The target is the NADH:ubiquinone oxidoreductase B8 subunit from Viridiplantae.

Target sequence: MAWRNSLSKSMQELRIHLCQTSAGSKGVRDFIVANYAEMKKANPHFPILIRECAGTEASLTARYDFGAEKSVNVQGATTGAVQQQLEQLILAGQSMPKSGE

Starting nanobody, numbered sequentially along the chain: EVQLVESGGGVVQPGGSLRLSCAASGFTISGTFMYWYRQAAGIERELIASIFDADIIFYADSVKGRFTISRDNSENTMYLQMNSLRAEDTGLYYCVKYKYGVSEDDDEDDAYHWGQGTLVTVSS

Folding the sequences together gives this model.
């Protein structure tokens, strides 16, 4: 709950890469089903980009201010592990320099 | 009980159009990934399109630019608009629903609910 409210405050964009059919993306697919609606509700203007590519490994990428990015591979991760990695990306953004926007 | 009922298949000439419908019951289509698969005779099933939200849409390269997936949440119905149809588009078209909550050790083939399919025949 608290982490969903922190998305737009910690980063400019979240990109999620996955394969729609592979077992290695199952945890990311389940994460999206369980959480996407609430993430959008808590962050109505925040870009959440879901990119599906055949054969791709599942990953989360945060874009921060000043062009900084951080990515984590979540291939084969459980739904809970995906959430934990997203929480780490949020935490990283909370300690980063912010623009005057 | 999850039910998926496809309709709209038929015989059409090359270059023609068809619109497929998938009426869903037993769940809300806006809450999960939905797919269109097709299967030509003697060929493995092919994922051709998926939708989760209005902005989360995938197309296979073989249909990109010709097919459009959409949904109507008030009717709990998913659609596939098929334009510029070709002979290679002939096949049985399935509506498919993703199953949430299956453990990582489960068989991937059991991760979906499948409709019975609607036949599309593109012939001159």
């Amino acid at each position: 709950m608290a982490w969903r409210n922190s998305l737009s405050k910690s980063m400019q964009e979240l990109r999620i890469h996955l394969c729609q059919t592979s077992a290695g993306s199952k945890g990311v697919r389940d994460f999206i089903v369980a959480n996407y609606a609430e993430m959008k509700k808590a962050n109505p203007h925040f870009p959440i980009l879901i990119r599906e590519c055949a054969g791709t490994e599942a990953s989360l990428t945060a874009r921060y201010d000043f062009g900084a990015e951080k990515s984590v591979n979540v291939q084969g991760a459980t739904t809970g592990a995906v959430q934990q990695q997203l929480e780490q990306l949020i935490l990283a953004g909370q300690s980063m320099p912010k623009s005057g926007e | 009980e999850v039910q998926l009922v496809e309709s709209g298949g038929g015989v059409v000439q090359p270059g023609g159009s068809l619109r497929l419908s998938c009426a869903a019951s037993g769940f809300t289509i806006s809450g999960t990934f939905m797919y269109w698969y097709r299967q030509a005779a003697g060929i493995e099933r092919e994922l051709i399109a998926s939708i989760f939200d209005a902005d989360i849409i995938f197309y296979a390269d073989s249909v990109k630019g010709r097919f459009t997936i959409s949904r109507d949440n008030s009717e709990n119905t998913m659609y596939l608009q098929m334009n510029s149809l070709r002979a290679e588009d002939t096949g049985l078209y399935y509506c498919v629903k993703y199953k949430y909550g299956v453990s990582e050790d489960d068989d991937e083939d059991d991760a979906y609910h499948w409709g019975q399919g609607t036949l599309v025949t593109v012939s001159s």

All structures and outcomes here are computed predictions, untested by experiment.

The first design changes binder Ser50 to Tyr in CDR2, where the serine hydrogen-bonds to target Glu52. The predicted consequence for complex formation is a large loss. No reliable binding pose emerges, possibly because a phenol ring cannot fit where the small serine sits. The starting nanobody remains the parent sequence.

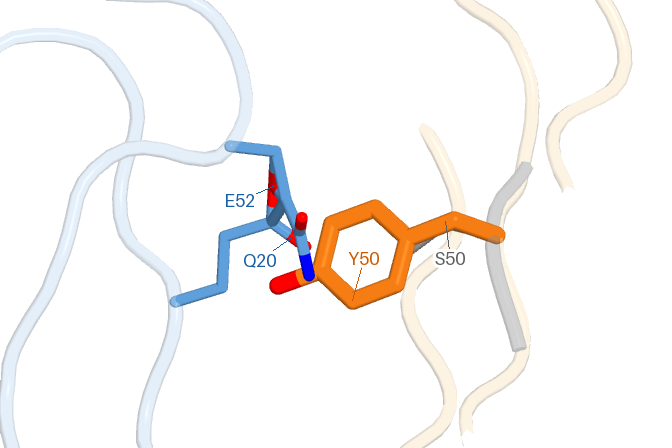
Ser50 to Tyr, overlaid on the parent pose near target Gln20 and Glu52, with the old side chain gray, the new one orange and target residues blue. In every panel, a dashed line is a polar contact in that particular model; the text follows the consensus of the predictions, so the two can differ.

Binder Phe58 to Met replaces a CDR2 ring that rests against target Glu52. There is reason to expect much weaker binding. The nanobody cannot be placed with confidence, which suggests that a flexible thioether is a poor substitute for a flat ring.

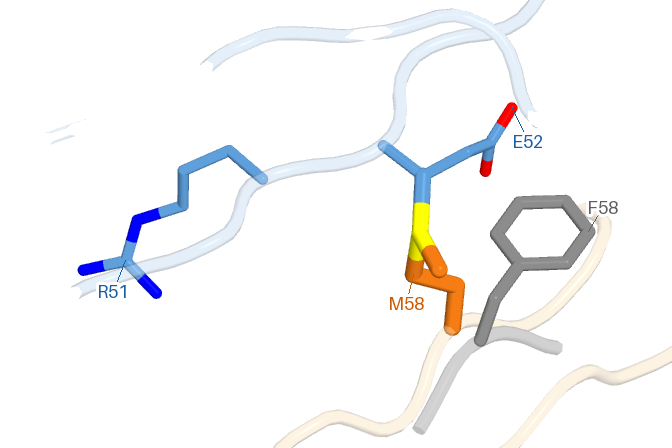
Phe58 to Met, with target Arg51 and Glu52.

In CDR1, binder Phe33 to Asp replaces a side chain that touches target Arg29, Ile32 and Val33. The computed call on binding is strongly unfavorable. The complex becomes uncertain, probably because a short carboxylate covers little of this largely nonpolar patch and is costly to bury.

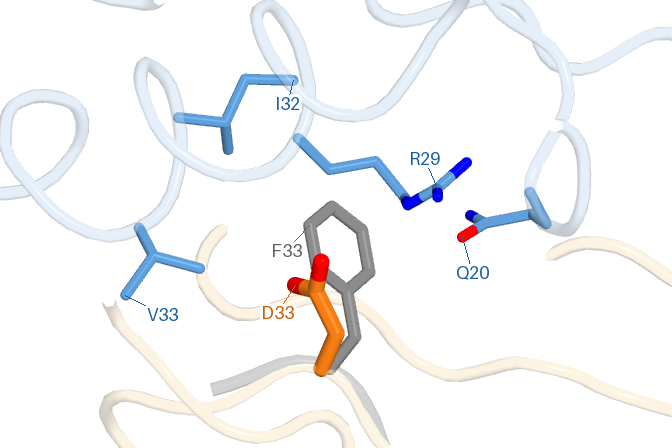
Phe33 to Asp, overlaid on the parent pose near target Arg29, Ile32 and Val33.

Binder Tyr98 to Arg alters CDR3, where the tyrosine lies against target Lys26, Arg29, Asp30 and Val33 and hydrogen-bonds to Lys26 and Asp30. In the model, the mutation appears to impair binding severely. No dependable pose remains, and repulsion from target Lys26 and Arg29 is a plausible cause.

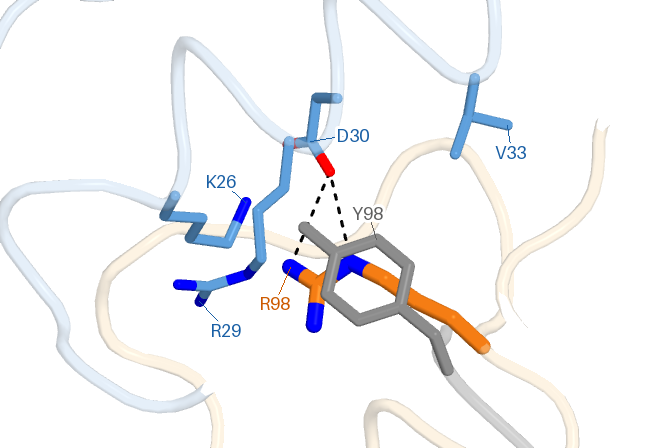
Tyr98 to Arg, with target Lys26, Arg29, Asp30 and Val33.

Binder Tyr98 to Glu exchanges the same ring and its hydrogen bonds for an acid. The predicted consequence for binding is a gain. Glu98 lies against target Lys26 and forms salt bridges with it and Arg29, so charge complementarity is the likely benefit. Elsewhere, binder Gly101 gains a backbone hydrogen bond to target Asp30, while binder Ser50 loses its bond to target Glu52. This design becomes the parent sequence.

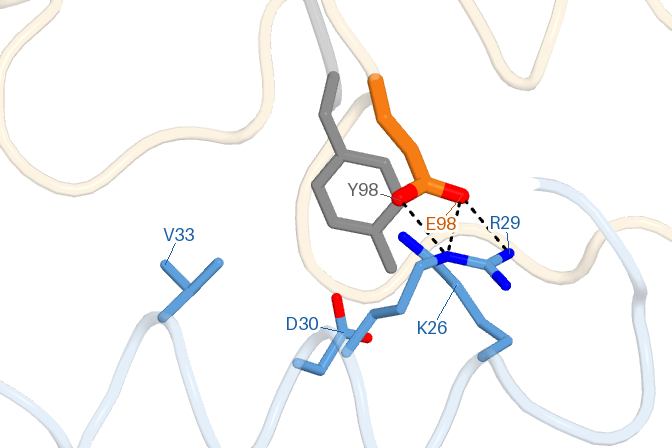
Tyr98 to Glu, with target Lys26, Arg29, Asp30 and Val33.

Binder Phe58 to Leu replaces a ring that now touches target Gln20, Arg51 and Glu52. There is reason to expect far weaker binding. As with methionine, no convincing complex forms, so hydrophobicity alone seems insufficient without the aromatic face.

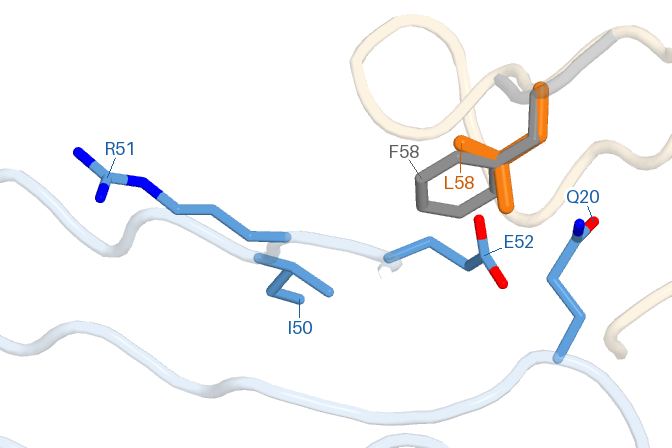
Phe58 to Leu, overlaid on the parent pose near target Gln20, Arg51 and Glu52.

Binder Tyr100 to Ile changes a CDR3 residue lying across target Asp30, Val33 and Ala34. The modelled effect on binding is unfavorable. Isoleucine keeps only the contact with target Val33, presumably because its shorter, branched side chain spans less of the helix.

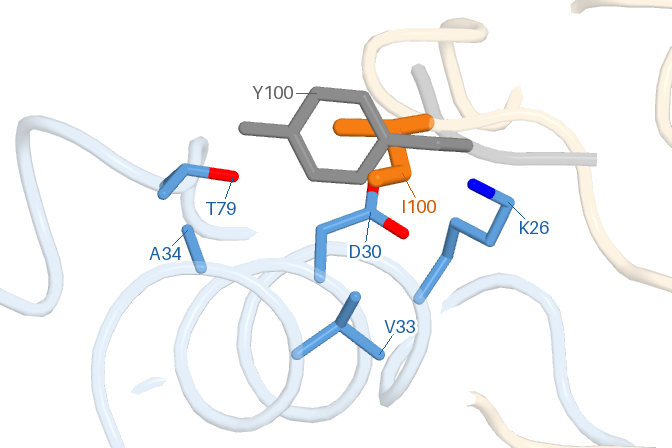
Tyr100 to Ile, with target Asp30, Val33 and Ala34.

Binder Phe33 to Gln puts a neutral amide where the ring meets target Arg29, Ile32 and Val33. This appears to impair predicted binding greatly. The pose is unresolved, as with aspartate, suggesting that the problem goes beyond charge to the loss of the ring's packing.

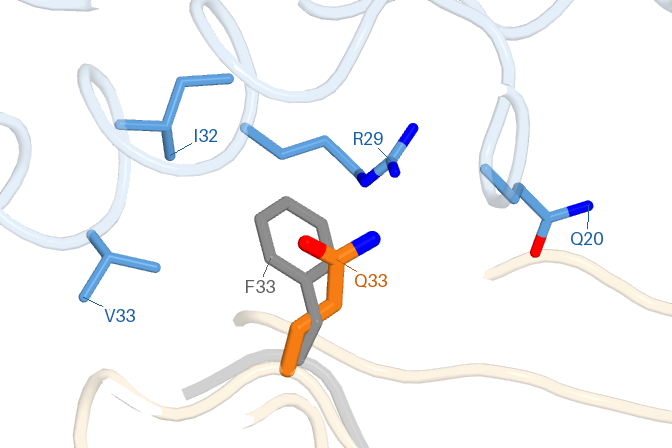
Phe33 to Gln, overlaid on the parent pose near target Arg29, Ile32 and Val33.

Binder Glu98 to Ile swaps the acid paired with target Lys26 and Arg29 for a branched hydrocarbon. The computed consequence for complex formation is a large loss. No trustworthy pose is found, perhaps because isoleucine offers neither the salt bridges of glutamate nor the hydrogen bonds of tyrosine.

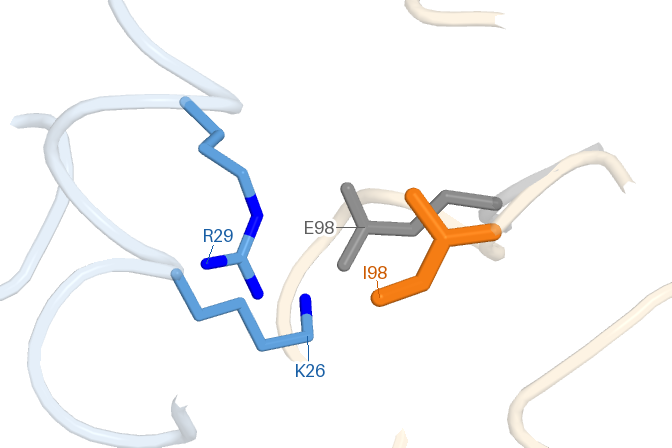
Glu98 to Ile, with target Lys26 and Arg29.

Binder Phe52 to Glu changes a CDR2 ring seated against target Ile32, Val33 and Tyr36. Binding is expected to be much weaker. The nanobody has no well-defined placement. An acid that suits the basic patch probably finds nothing on this hydrophobic surface to repay the cost of shedding water.

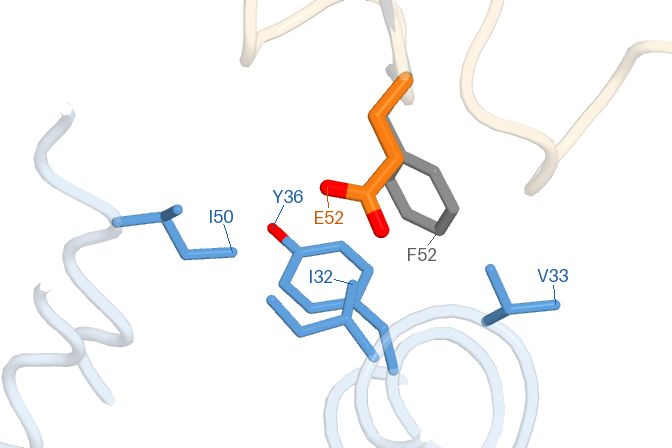
Phe52 to Glu, overlaid on the parent pose near target Ile32, Val33 and Tyr36.

Binder Tyr100 to Lys puts a flexible cation in place of the ring covering target Asp30, Val33 and Ala34. The call on predicted binding is unfavorable. Lysine only grazes target Lys26 and Val33 and makes no salt bridge to Asp30. Binder Asp53 gains contact with target Tyr36, but binder Gly101 loses its backbone bond to target Asp30. As with isoleucine, reduced coverage of the helix is a likely cause.

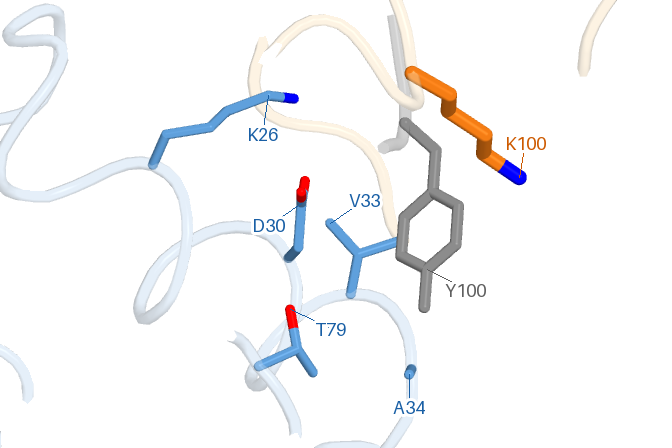
Tyr100 to Lys, with target Lys26, Asp30, Val33 and Ala34.

Further along CDR3, binder Glu104 to Pro replaces a residue that touches target Ala23. The mutation appears to improve modelled binding. Proline keeps that contact and adds one with target Lys26. The extra packing may explain the gain, and the ring may also steady the loop by restricting its backbone. The parent sequence now carries Glu98 and Pro104.

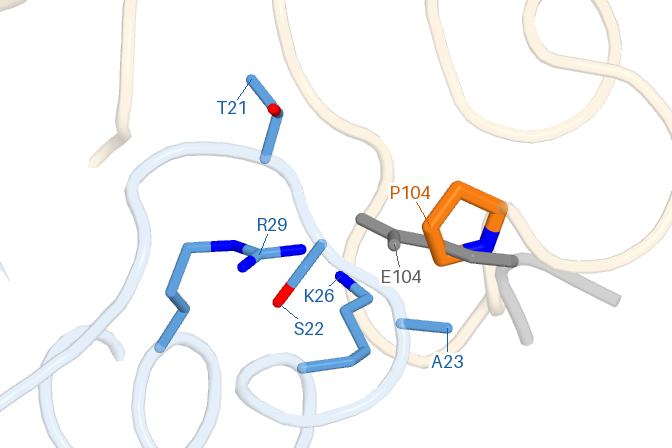
Glu104 to Pro, with target Ala23 and Lys26.

Binder Phe33 to Leu substitutes an aliphatic side chain for the ring against target Arg29, Ile32 and Val33. The predicted result is a large loss of binding. No credible pose emerges even though leucine is nonpolar, which points to a need for size or flatness here.

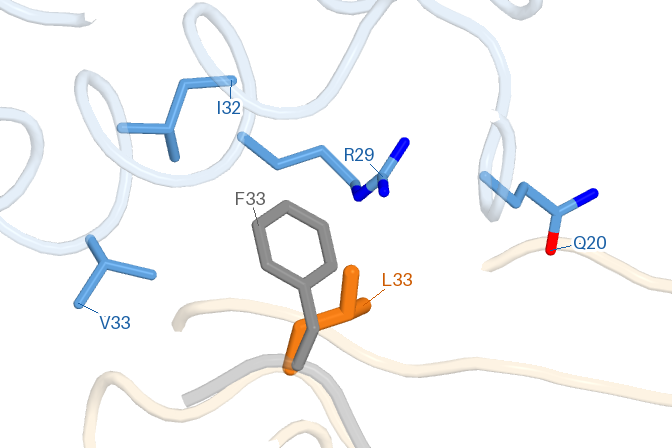
Phe33 to Leu, overlaid on the parent pose near target Arg29, Ile32 and Val33.

Binder Glu98 to Trp replaces the acid that both packs and forms salt bridges with target Lys26 and Arg29. There is reason to expect much weaker binding. The complex cannot be modelled confidently. The indole lacks the negative charge and may be too bulky to sit as the original tyrosine does.

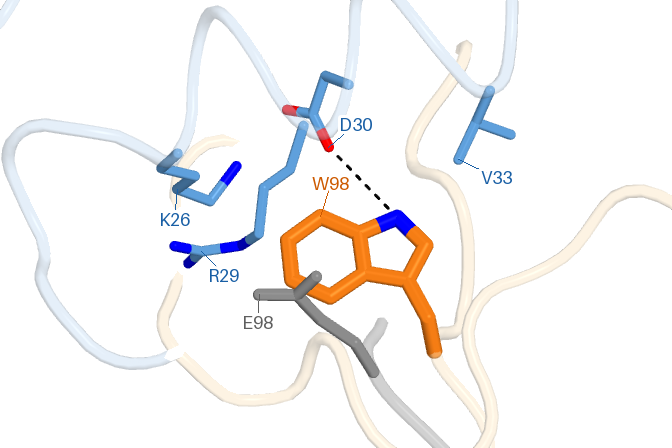
Glu98 to Trp, with target Lys26, Arg29, Asp30 and Val33.

Binder Gly101 to Met adds a side chain where the CDR3 backbone hydrogen-bonds to target Asp30. The computed call on binding is strongly unfavorable. With no reliable pose, contacts cannot explain the result, but the loop may need glycine's small size or backbone freedom to approach the helix.

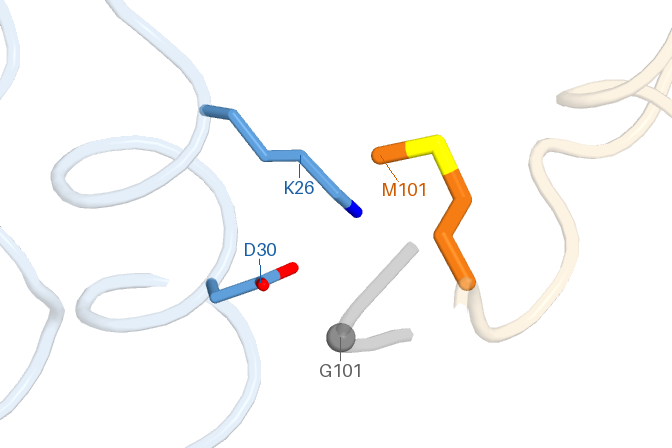
Gly101 to Met, with target Lys26 and Asp30.

Binder Phe33 to Trp enlarges the ring that touches target Arg29, Ile32 and Val33. This appears to improve predicted binding. Tryptophan keeps target Arg29 and Ile32, gives up Val33, reaches Leu18 on a strand and hydrogen-bonds to the Arg29 backbone. The indole probably helps by preserving an aromatic face while adding reach and an NH donor. The mutation is kept.

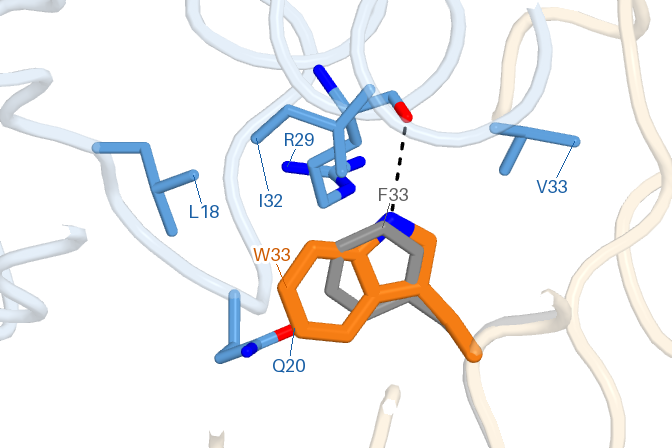
Phe33 to Trp, with target Leu18, Arg29, Ile32 and Val33.

The best design combines Tyr98 to Glu, Glu104 to Pro and Phe33 to Trp. It is predicted to bind far better than the starting nanobody, with a confidently modelled interface.

Final sequence: EVQLVESGGGVVQPGGSLRLSCAASGFTISGTWMYWYRQAAGIERELIASIFDADIIFYADSVKGRFTISRDNSENTMYLQMNSLRAEDTGLYYCVKEKYGVSPDDDEDDAYHWGQGTLVTVSS

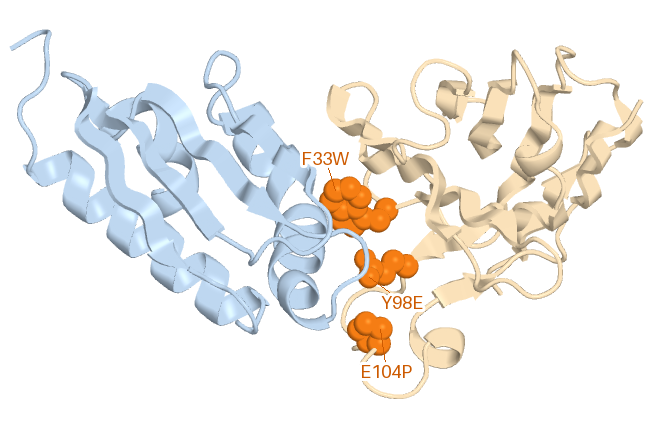
The final complex, with the target pale blue, the binder pale orange and the side chains that differ from the start as orange spheres.

The predictions favor a binder that lays aromatic rings along the target helix running through Arg29 to Tyr36. Binder position 33 does best with tryptophan, Phe52 covers target Ile32, Val33 and Tyr36, and binder Tyr100 spans target Asp30, Val33 and Ala34. Binder Phe58 adds a ring against target Gln20 and Glu52. In CDR3, the predictions favor glutamate at 98 to pair with target Lys26 and Arg29, glycine at 101 for the backbone bond to target Asp30, and proline at 104 against target Ala23 and Lys26. Binder Ser50, which hydrogen-bonds to target Gln20 in the final complex, is probably best left small.

The predictions argue against trading the binder's rings at 33, 58 and 100 for aliphatic chains, placing charge at 33, 52 or 100, putting a basic or nonpolar side chain at 98, and adding bulk at 50 or 101.